# Minibinder design against a Bacillaceae LpdD-like protein

The target is an LpdD-like chaperone-like domain-containing protein from Bacillaceae.

Target sequence: MVKCEITRVGEDDLILVTGGTKPHIGAIVLCTWDGIQAHVVSHGLPHHKEEKLYIELAQLWCTTFKKNVVLTGGIHIDNATKEDIEMLVNKTWESFFLLMANNKVSIIK

Starting binder: QSIEELYEEIEKLEEDPDVSSQEIQKFFAKFMADVYLYIQKNKKKKKSKKLKKLFRKLIKKYRKFFTTGNSKELLKIMKEIVKVIKQ

Predicted starting complex, target first:
């Protein structure tokens, strides 16, 4: 179970990505649009592996919508198997694609 | 944008030796949005198992592209998805 929530901060976006049994903060990514390309700064907390995934999500959002974005949150399952991790990654992308689709419709109107 | 136009755009990207990773990323996001809207409008029962498997492959190929910069496998899976959706 993965949830993506967006909050507008003026023309910038703040996205919270959480999942698993005990949500927490495991990584934070700032992606800024300079008029030409996305620039990424990130920090992952110790013992948390979400940073790479969250960089991928934030950069896609920033590049797509040409907007500054902060993406943060965490995904945690105790004693996760390889299958659990793969499922969480797939669920994360599914939830994020829905958020992107909804955001595209909102902007066009 | 029509599904047919997406297929043609994929072929143009495959043939363009100078295409940037940023252009591929923008197209990937557009592709996902257009495919999602097409499926909703056409009221296809969620899931053929085939489409689910293809979307899982798509995610893996995008993540590989993000690491390597090589878009060939990503574009190939996108064309497969278009073909399945048109059937």
């Amino acid at each position: 179970m993965v949830k993506c929530e967006i909050t507008r901060v003026g023309e910038d976006d703040l996205i919270l990505v959480t999942g698993g049994t005990k949500p927490h903060i495991g990584a934070i990514v700032l992606c800024t649009w300079d008029g030409i390309q996305a620039h990424v700064v990130s920090h992952g907390l110790p013992h948390h592996k979400e940073e790479k995934l969250y960089i991928e999500l934030a950069q896609l959002w920033c590049t797509t919508f040409k907007k500054n974005v902060v993406l943060t949150g965490g995904i945690h399952i105790d004693n996760a198997t390889k299958e659990d991790i793969e499922m969480l990654v797939n669920k994360t992308w599914e939830s994020f694609f829905l958020l992107m689709a909804n955001n595209k419709v909102s902007i066009i109107k | 944008q029509s599904i047919e136009e997406l297929y043609e755009e994929i072929e143009k990207l495959e043939e363009d030796p100078d295409v940037s990773s940023q252009e591929i990323q923008k197209f990937f996001a557009k592709f996902m949005a257009d495919v999602y809207l097409y499926i909703q409008k056409n009221k296809k029962k969620k899931k053929s198992k085939k489409l689910k498997k293809l979307f899982r492959k798509l995610i893996k190929k995008y993540r590989k592209f993000f690491t390597t910069g090589n878009s060939k496998e990503l574009l190939k899976i996108m064309k497969e998805i278009v073909k399945v959706i048109k059937q």

All structures and binding changes described here are computed predictions, and none has been measured.

1. A29T changes an alanine in binder helix 2 that only grazes target L60, T64 and M100. In this mutant, predicted recognition of the target is far poorer than in the starting design, which remains the working design. No reliable pose emerges, possibly because the site has little room for a branched side chain.

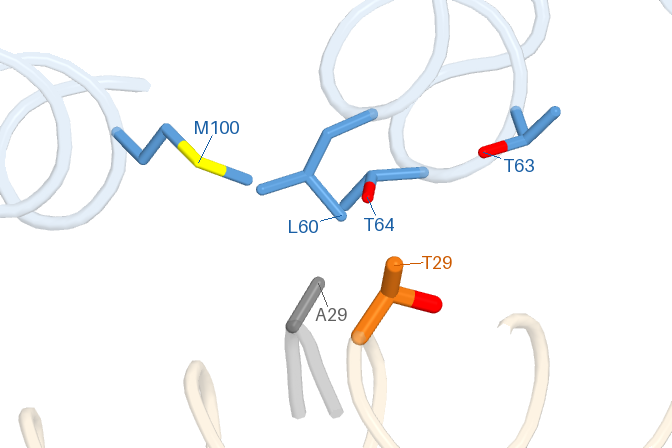
A29T beside target L60, T63, T64 and M100, with the old side chain gray, the new one orange and target residues blue. Here and below, any dashes link polar atoms that lie close in one sampled model; the text counts only contacts that most of the models share.

2. Y62V replaces a helix 3 tyrosine that rests against target W93. With it in place, modelled binding is far weaker than for the working design. The binder finds no dependable placement, and valine is probably too short to replace the contact between aromatic rings.

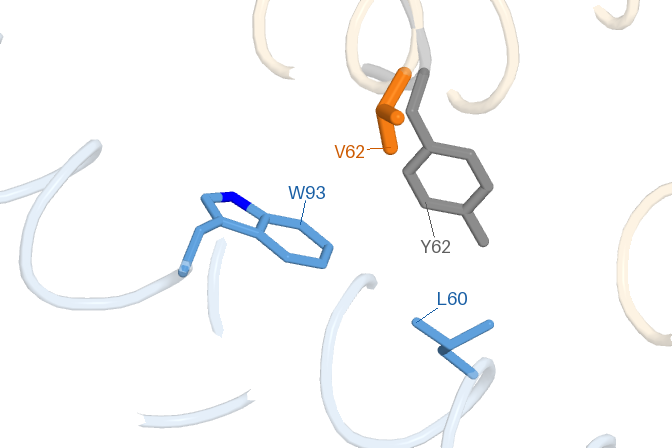
Y62V laid onto the earlier pose, with target L60 and W93.

3. Consider Q22N, which shortens a helix 2 glutamine that touches target W33, Q37 and T63 and hydrogen-bonds to the backbone of target I36. It leaves predicted binding about the same and is not carried forward. Asparagine keeps the hydrogen bond and the T63 contact, suggesting that the other two contacts are dispensable.

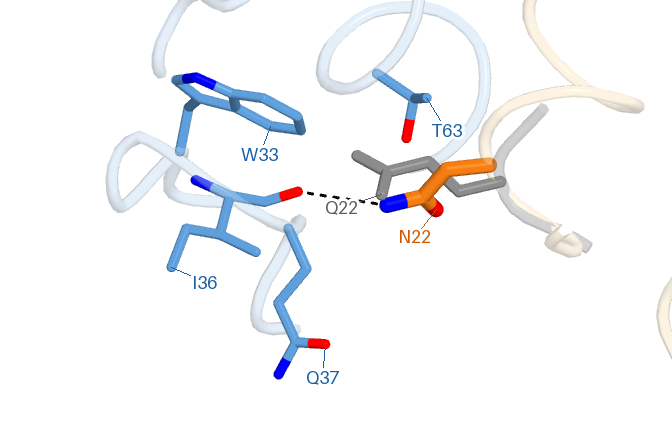
Q22N with target W33, I36, Q37 and T63.

4. I59V+R63Y alters helix 3, where I59 lies against target W93, and R63 meets target V89 and forms a salt bridge with target E56. This mutant is expected to bind far less avidly than the working design. It has no trustworthy pose. Reduced packing and the missing charge pair could each contribute.

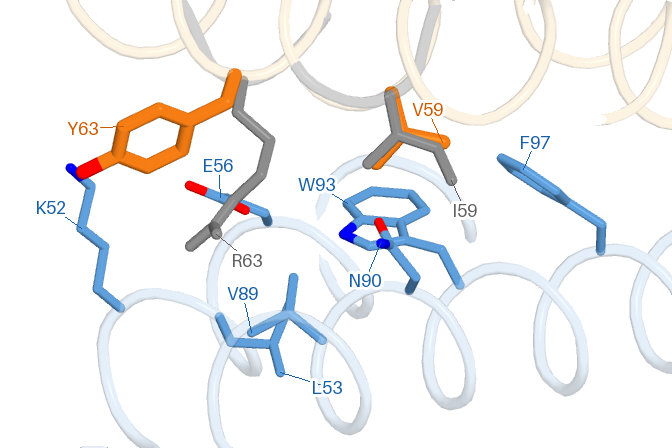
I59V+R63Y laid onto the earlier pose, near target E56, V89, N90 and W93.

5. A29V enlarges the alanine that skims target L60, T64 and M100. Computed recognition is poorer than in the working design. Valine packs against all three, but the pose shifts, and binder Q22, F28 and F66 lose their respective contacts with target T63, L60 and I55. Extra bulk here appears to cost packing elsewhere.

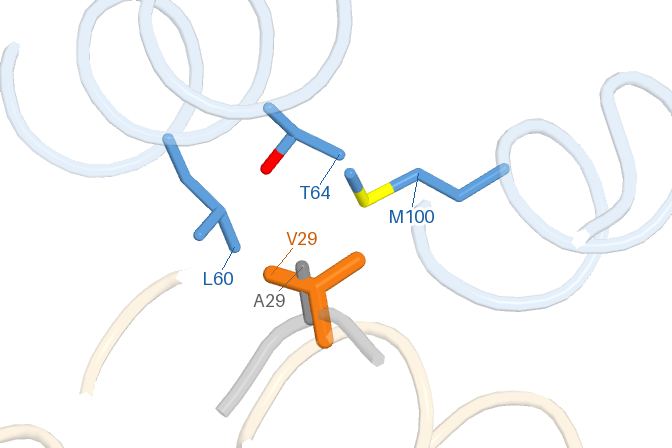
A29V with target L60, T64 and M100.

6. F28L+R63M replaces the helix 2 phenylalanine lying on target L60 and F97, along with the arginine paired with target E56. With both in place, predicted binding is weaker than for the working design. The binder docks differently: L28 has no stable contact, and M63 lies against target M100 and K104. Losing the ring, the charge or both may undermine the original arrangement.

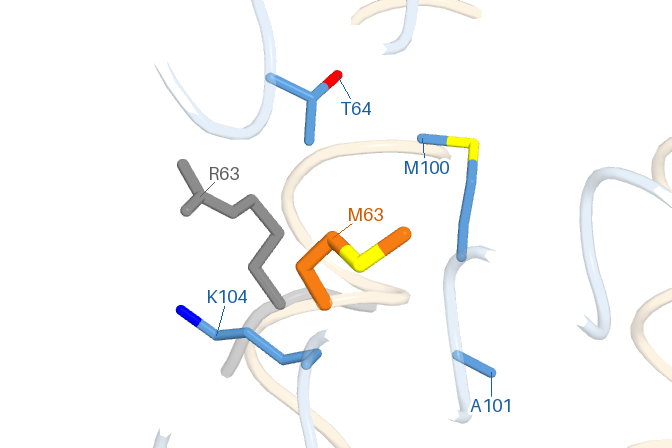
R63M with target T64, M100, A101 and K104, the old binder laid onto the new pose.

7. Take R63N+T67E, which removes the arginine facing target E56 and changes a helix 3 threonine with no lasting target contact. The pair hurts modelled binding relative to the working design. In a different pose, N63 hydrogen-bonds to target T63 and T64, while E67 brushes target K66. These contacts seem a poor exchange for the original fit.

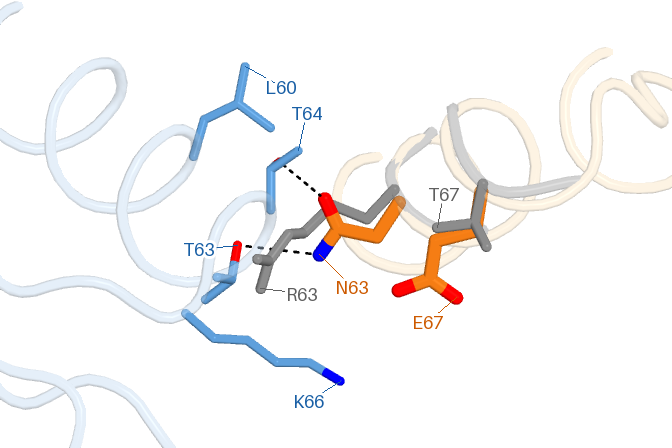
R63N+T67E with target L60, T63, T64 and K66, the old binder laid onto the new pose.

8. K26E+K52R reverses the charge of a helix 2 lysine close to target K66 and swaps a helix 3 lysine that has no stable target contact. The mutant is expected to bind more avidly than the working design, and both edits are carried forward. Binder E26 forms a salt bridge with target K66 and touches target T63, while binder R52 stays unengaged. Turning repulsion into attraction is the likely reason, although neither edit is tested alone.

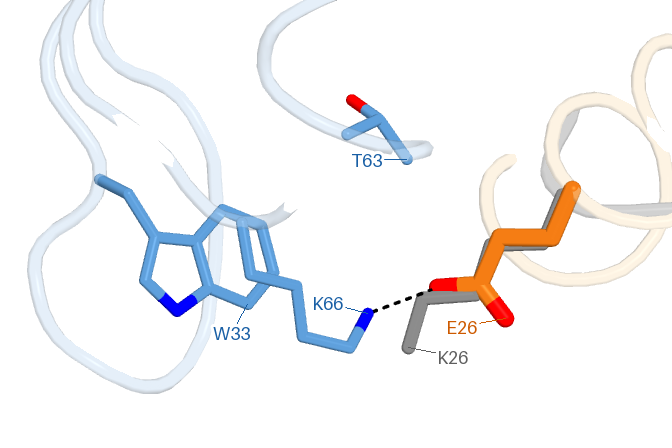
K26E with target W33, T63 and K66.

9. A29H+R63L changes the alanine now resting on target T64 and the arginine bridging to target E56. Predicted recognition is far poorer than in the working design, and no credible pose results. Histidine may crowd the site, and leucine cannot form the salt bridge, but their effects cannot be separated.

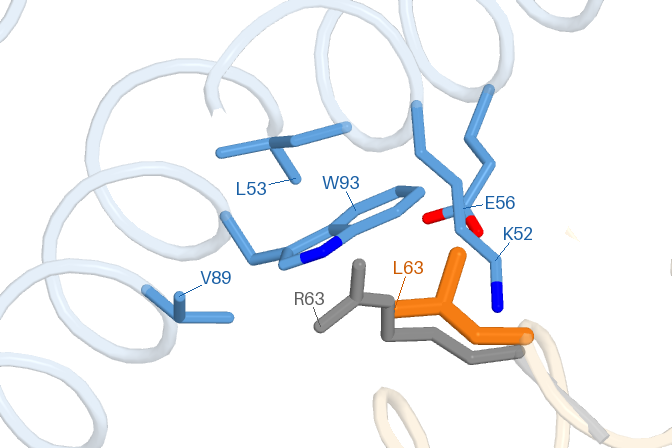
R63L laid onto the earlier pose, near target E56, V89 and W93.

10. Q25N+K46Y shortens a helix 2 glutamine in light contact with target Q59, L60 and T63, and replaces a loop lysine with no regular target partner. With these edits, computed binding is far weaker than for the working design. N25 still grazes target L60 and T63, and Y46 finds no partner. Binder A33 and L37 gain packing on target K104 and V105, but binder Q22 leaves target W33, and the salt bridges from binder E26 and K60 to target K66 and E86 disappear. Those losses may matter, since the local changes hardly explain so large a drop.

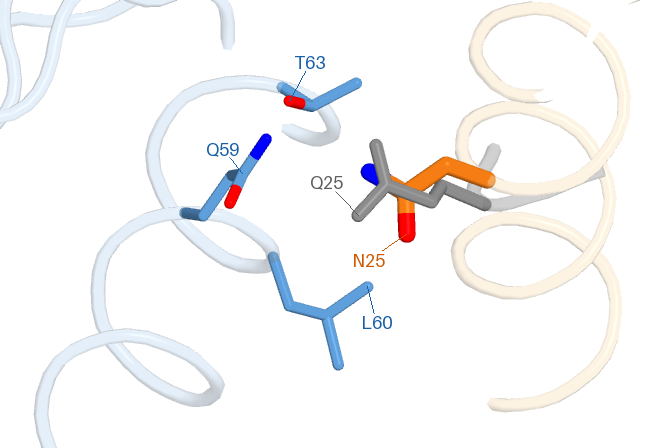
Q25N with target Q59, L60 and T63.

11. Now consider F28E+R56E, which replaces the ring against target L60 and F97 and a helix 3 arginine against target N90. It greatly hurts predicted binding relative to the working design. E28 holds no contact, and E56 on the binder only brushes N90. The pose shifts, bringing binder R52 near the like charge of target K91 and trading several packing contacts. A carboxylate probably suits the hydrophobic patch badly, though R56E may share the blame.

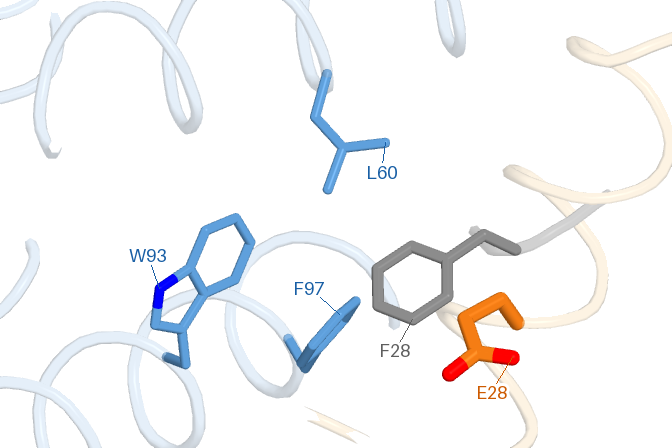
F28E with target L60, W93 and F97.

12. E26Y+R63N replaces the binder's salt-bridge partners for target K66 and E56. This mutant is expected to bind far less avidly than the working design. Its placement is uncertain, plausibly because neutral side chains can supply neither charge pair.

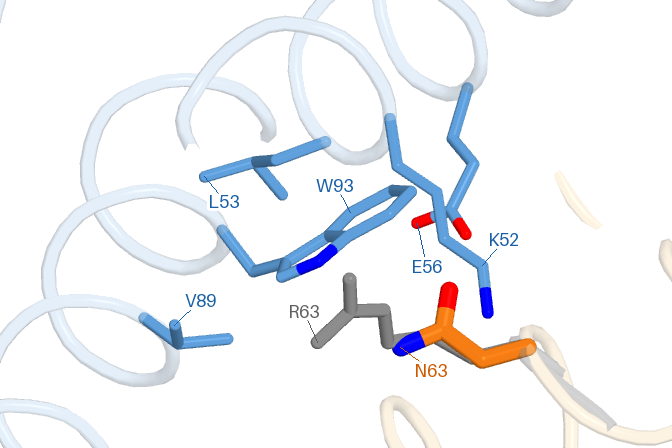
R63N laid onto the earlier pose, near target E56, V89 and W93.

13. Q22F+R63E changes the glutamine contacting target W33, T63 and the I36 backbone, plus the arginine paired with target E56. Modelled recognition is poorer than in the working design. F22 packs against target Q37 and T63 without the hydrogen bond, and binder E63 sits near the like charge of E56. Some packing is gained elsewhere, but binder D34 loses its salt bridge with target K104. Repulsion and lost polar contacts probably outweigh the gains.

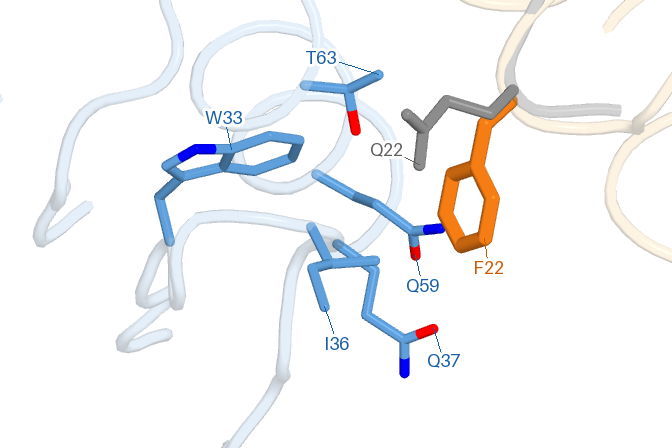
Q22F with target W33, I36, Q37, Q59 and T63.

14. F66L trims a helix 3 phenylalanine that spans target I55, E56 and Q59. With it in place, predicted binding is weaker than for the working design. Leucine retains only the E56 contact, suggesting that this stretch of target helix needs the breadth of the ring.

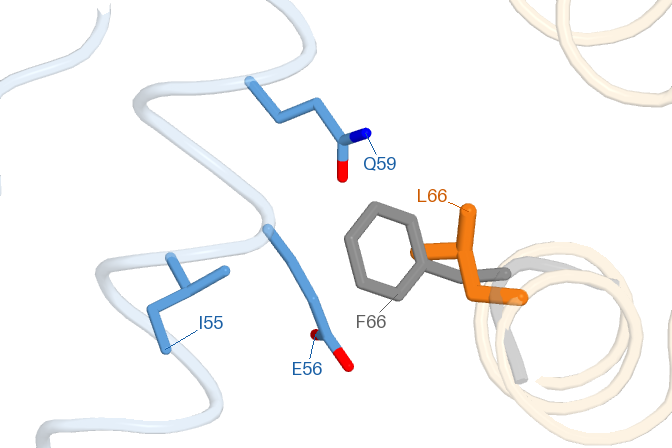
F66L with target I55, E56 and Q59.

15. Turn to A29G, which removes the methyl group resting on target T64. It greatly helps predicted binding and joins the working design. Glycine only skims target L60, T64 and M100, but binder Q25 now packs against and hydrogen-bonds to target T63, while binder Q22 trades T63 for target Q37. Although glycine usually costs helix stability, here it may let helix 2 seat more closely, consistent with the poorer results for threonine, valine and the histidine-containing mutant.

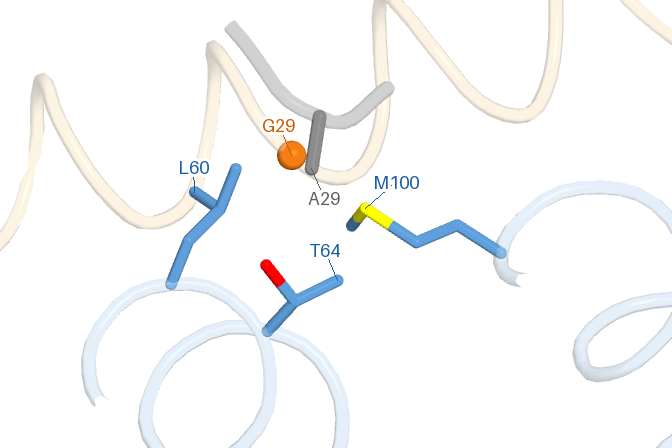
A29G with target L60, T64 and M100.

16. I59T+K60R changes neighbors in helix 3: the isoleucine against target N90 and W93, and the lysine bridging to target E86. The mutant is expected to bind about as well as the working design and is not kept. T59 still meets W93, while R60 holds no contact. The N90 contact and the E86 bridge therefore seem to add little.

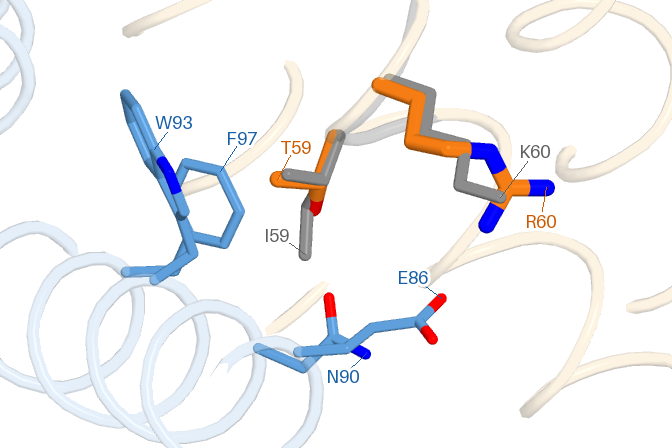
I59T+K60R with target E86, N90, W93 and F97.

17. Q22R replaces the glutamine that now touches target W33 and Q37 and bonds to the I36 backbone. Computed recognition roughly equals that of the working design, which stays unchanged. Arginine preserves the hydrogen bond and the Q37 contact but approaches the positive charge of target K66, while binder I59 gains contact with target F97. Small gains and costs may cancel.

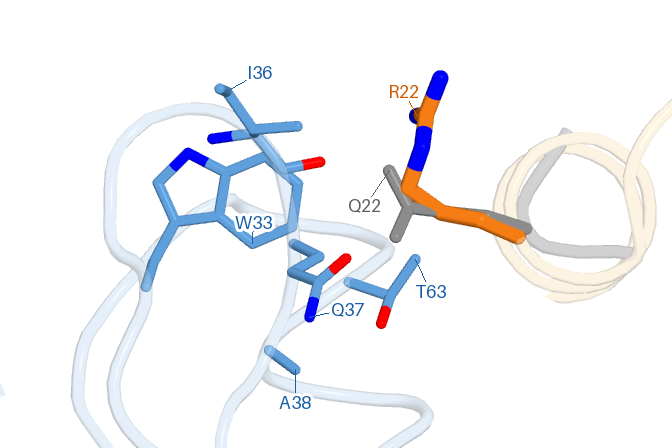
Q22R with target W33, I36, Q37, A38 and T63.

18. Q25H+M32I alters helix 2, where Q25 lies against target Q59 and L60 and hydrogen-bonds to target T63, and M32 meets target F97. With both edits, predicted binding is about the same as for the working design, and neither is kept. H25 makes only glancing contacts, and I32 still reaches F97. Binder E26, I59 and Y62 gain packing, perhaps offsetting the loss of the hydrogen bonds to target T63 and I36 and of contacts with target E86 and I55.

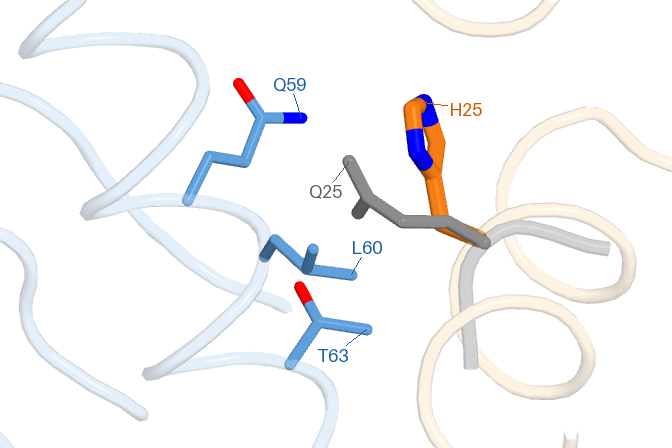
Q25H with target Q59, L60 and T63.

19. Consider L37F+R63L, which enlarges a helix 2 leucine against target A101 and V105 and removes the arginine paired with target E56. It severely hurts modelled binding relative to the working design. No reliable pose remains, and either crowding by F37 or the missing salt bridge could be responsible.

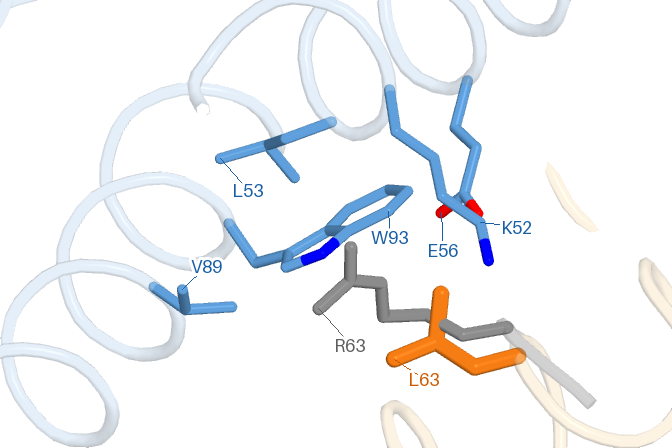
R63L with target K52, L53, E56, V89 and W93.

The best design overall is K26E+K52R+A29G, from mutant 15. It has a confidently modelled interface and is predicted to bind far better than the starting design.

Final binder: QSIEELYEEIEKLEEDPDVSSQEIQEFFGKFMADVYLYIQKNKKKKKSKKLRKLFRKLIKKYRKFFTTGNSKELLKIMKEIVKVIKQ

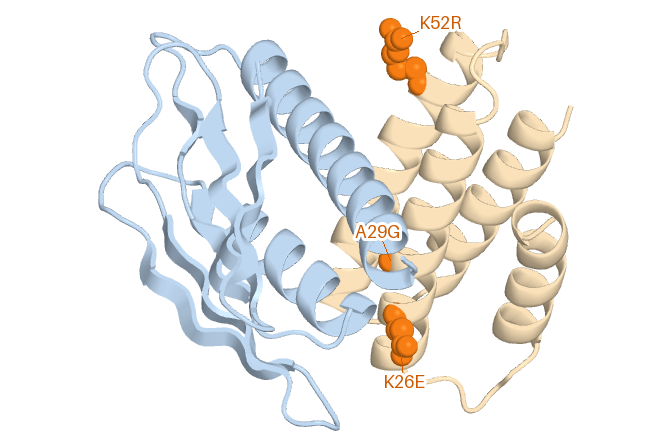
The final complex, with the target pale blue, the binder pale orange and side chains that differ from the start as orange spheres.

Along binder helix 2, the predictions favor the smallest possible residue at position 29, facing target L60, T64 and M100. Glycine there is the only improvement isolated by a single edit. They also appear to favor an acidic residue at 26, opposite target K66. Binder F28, M32 and Y36 cover the hydrophobic patch of target L60, F97 and L98, with A33 and L37 extending the packing and D34 pairing with target K104, though none of these is tested alone.

Along helix 3, the predictions favor aromatic rings at 62, against target W93, and at 66, across target I55, E56 and Q59. Arginine at 63, facing target E56, looks worth keeping: every mutant lacking it fares worse, although each carries a second edit.

There is more freedom at binder position 22, where glutamine, asparagine and arginine all reach the target I36 backbone, and the pairs I59T+K60R and Q25H+M32I are tolerated. The predictions argue against bulk at 29 and smaller aliphatic residues at 62 or 66, and, less directly, against a charge at 28 or like charges opposite target K66 and E56.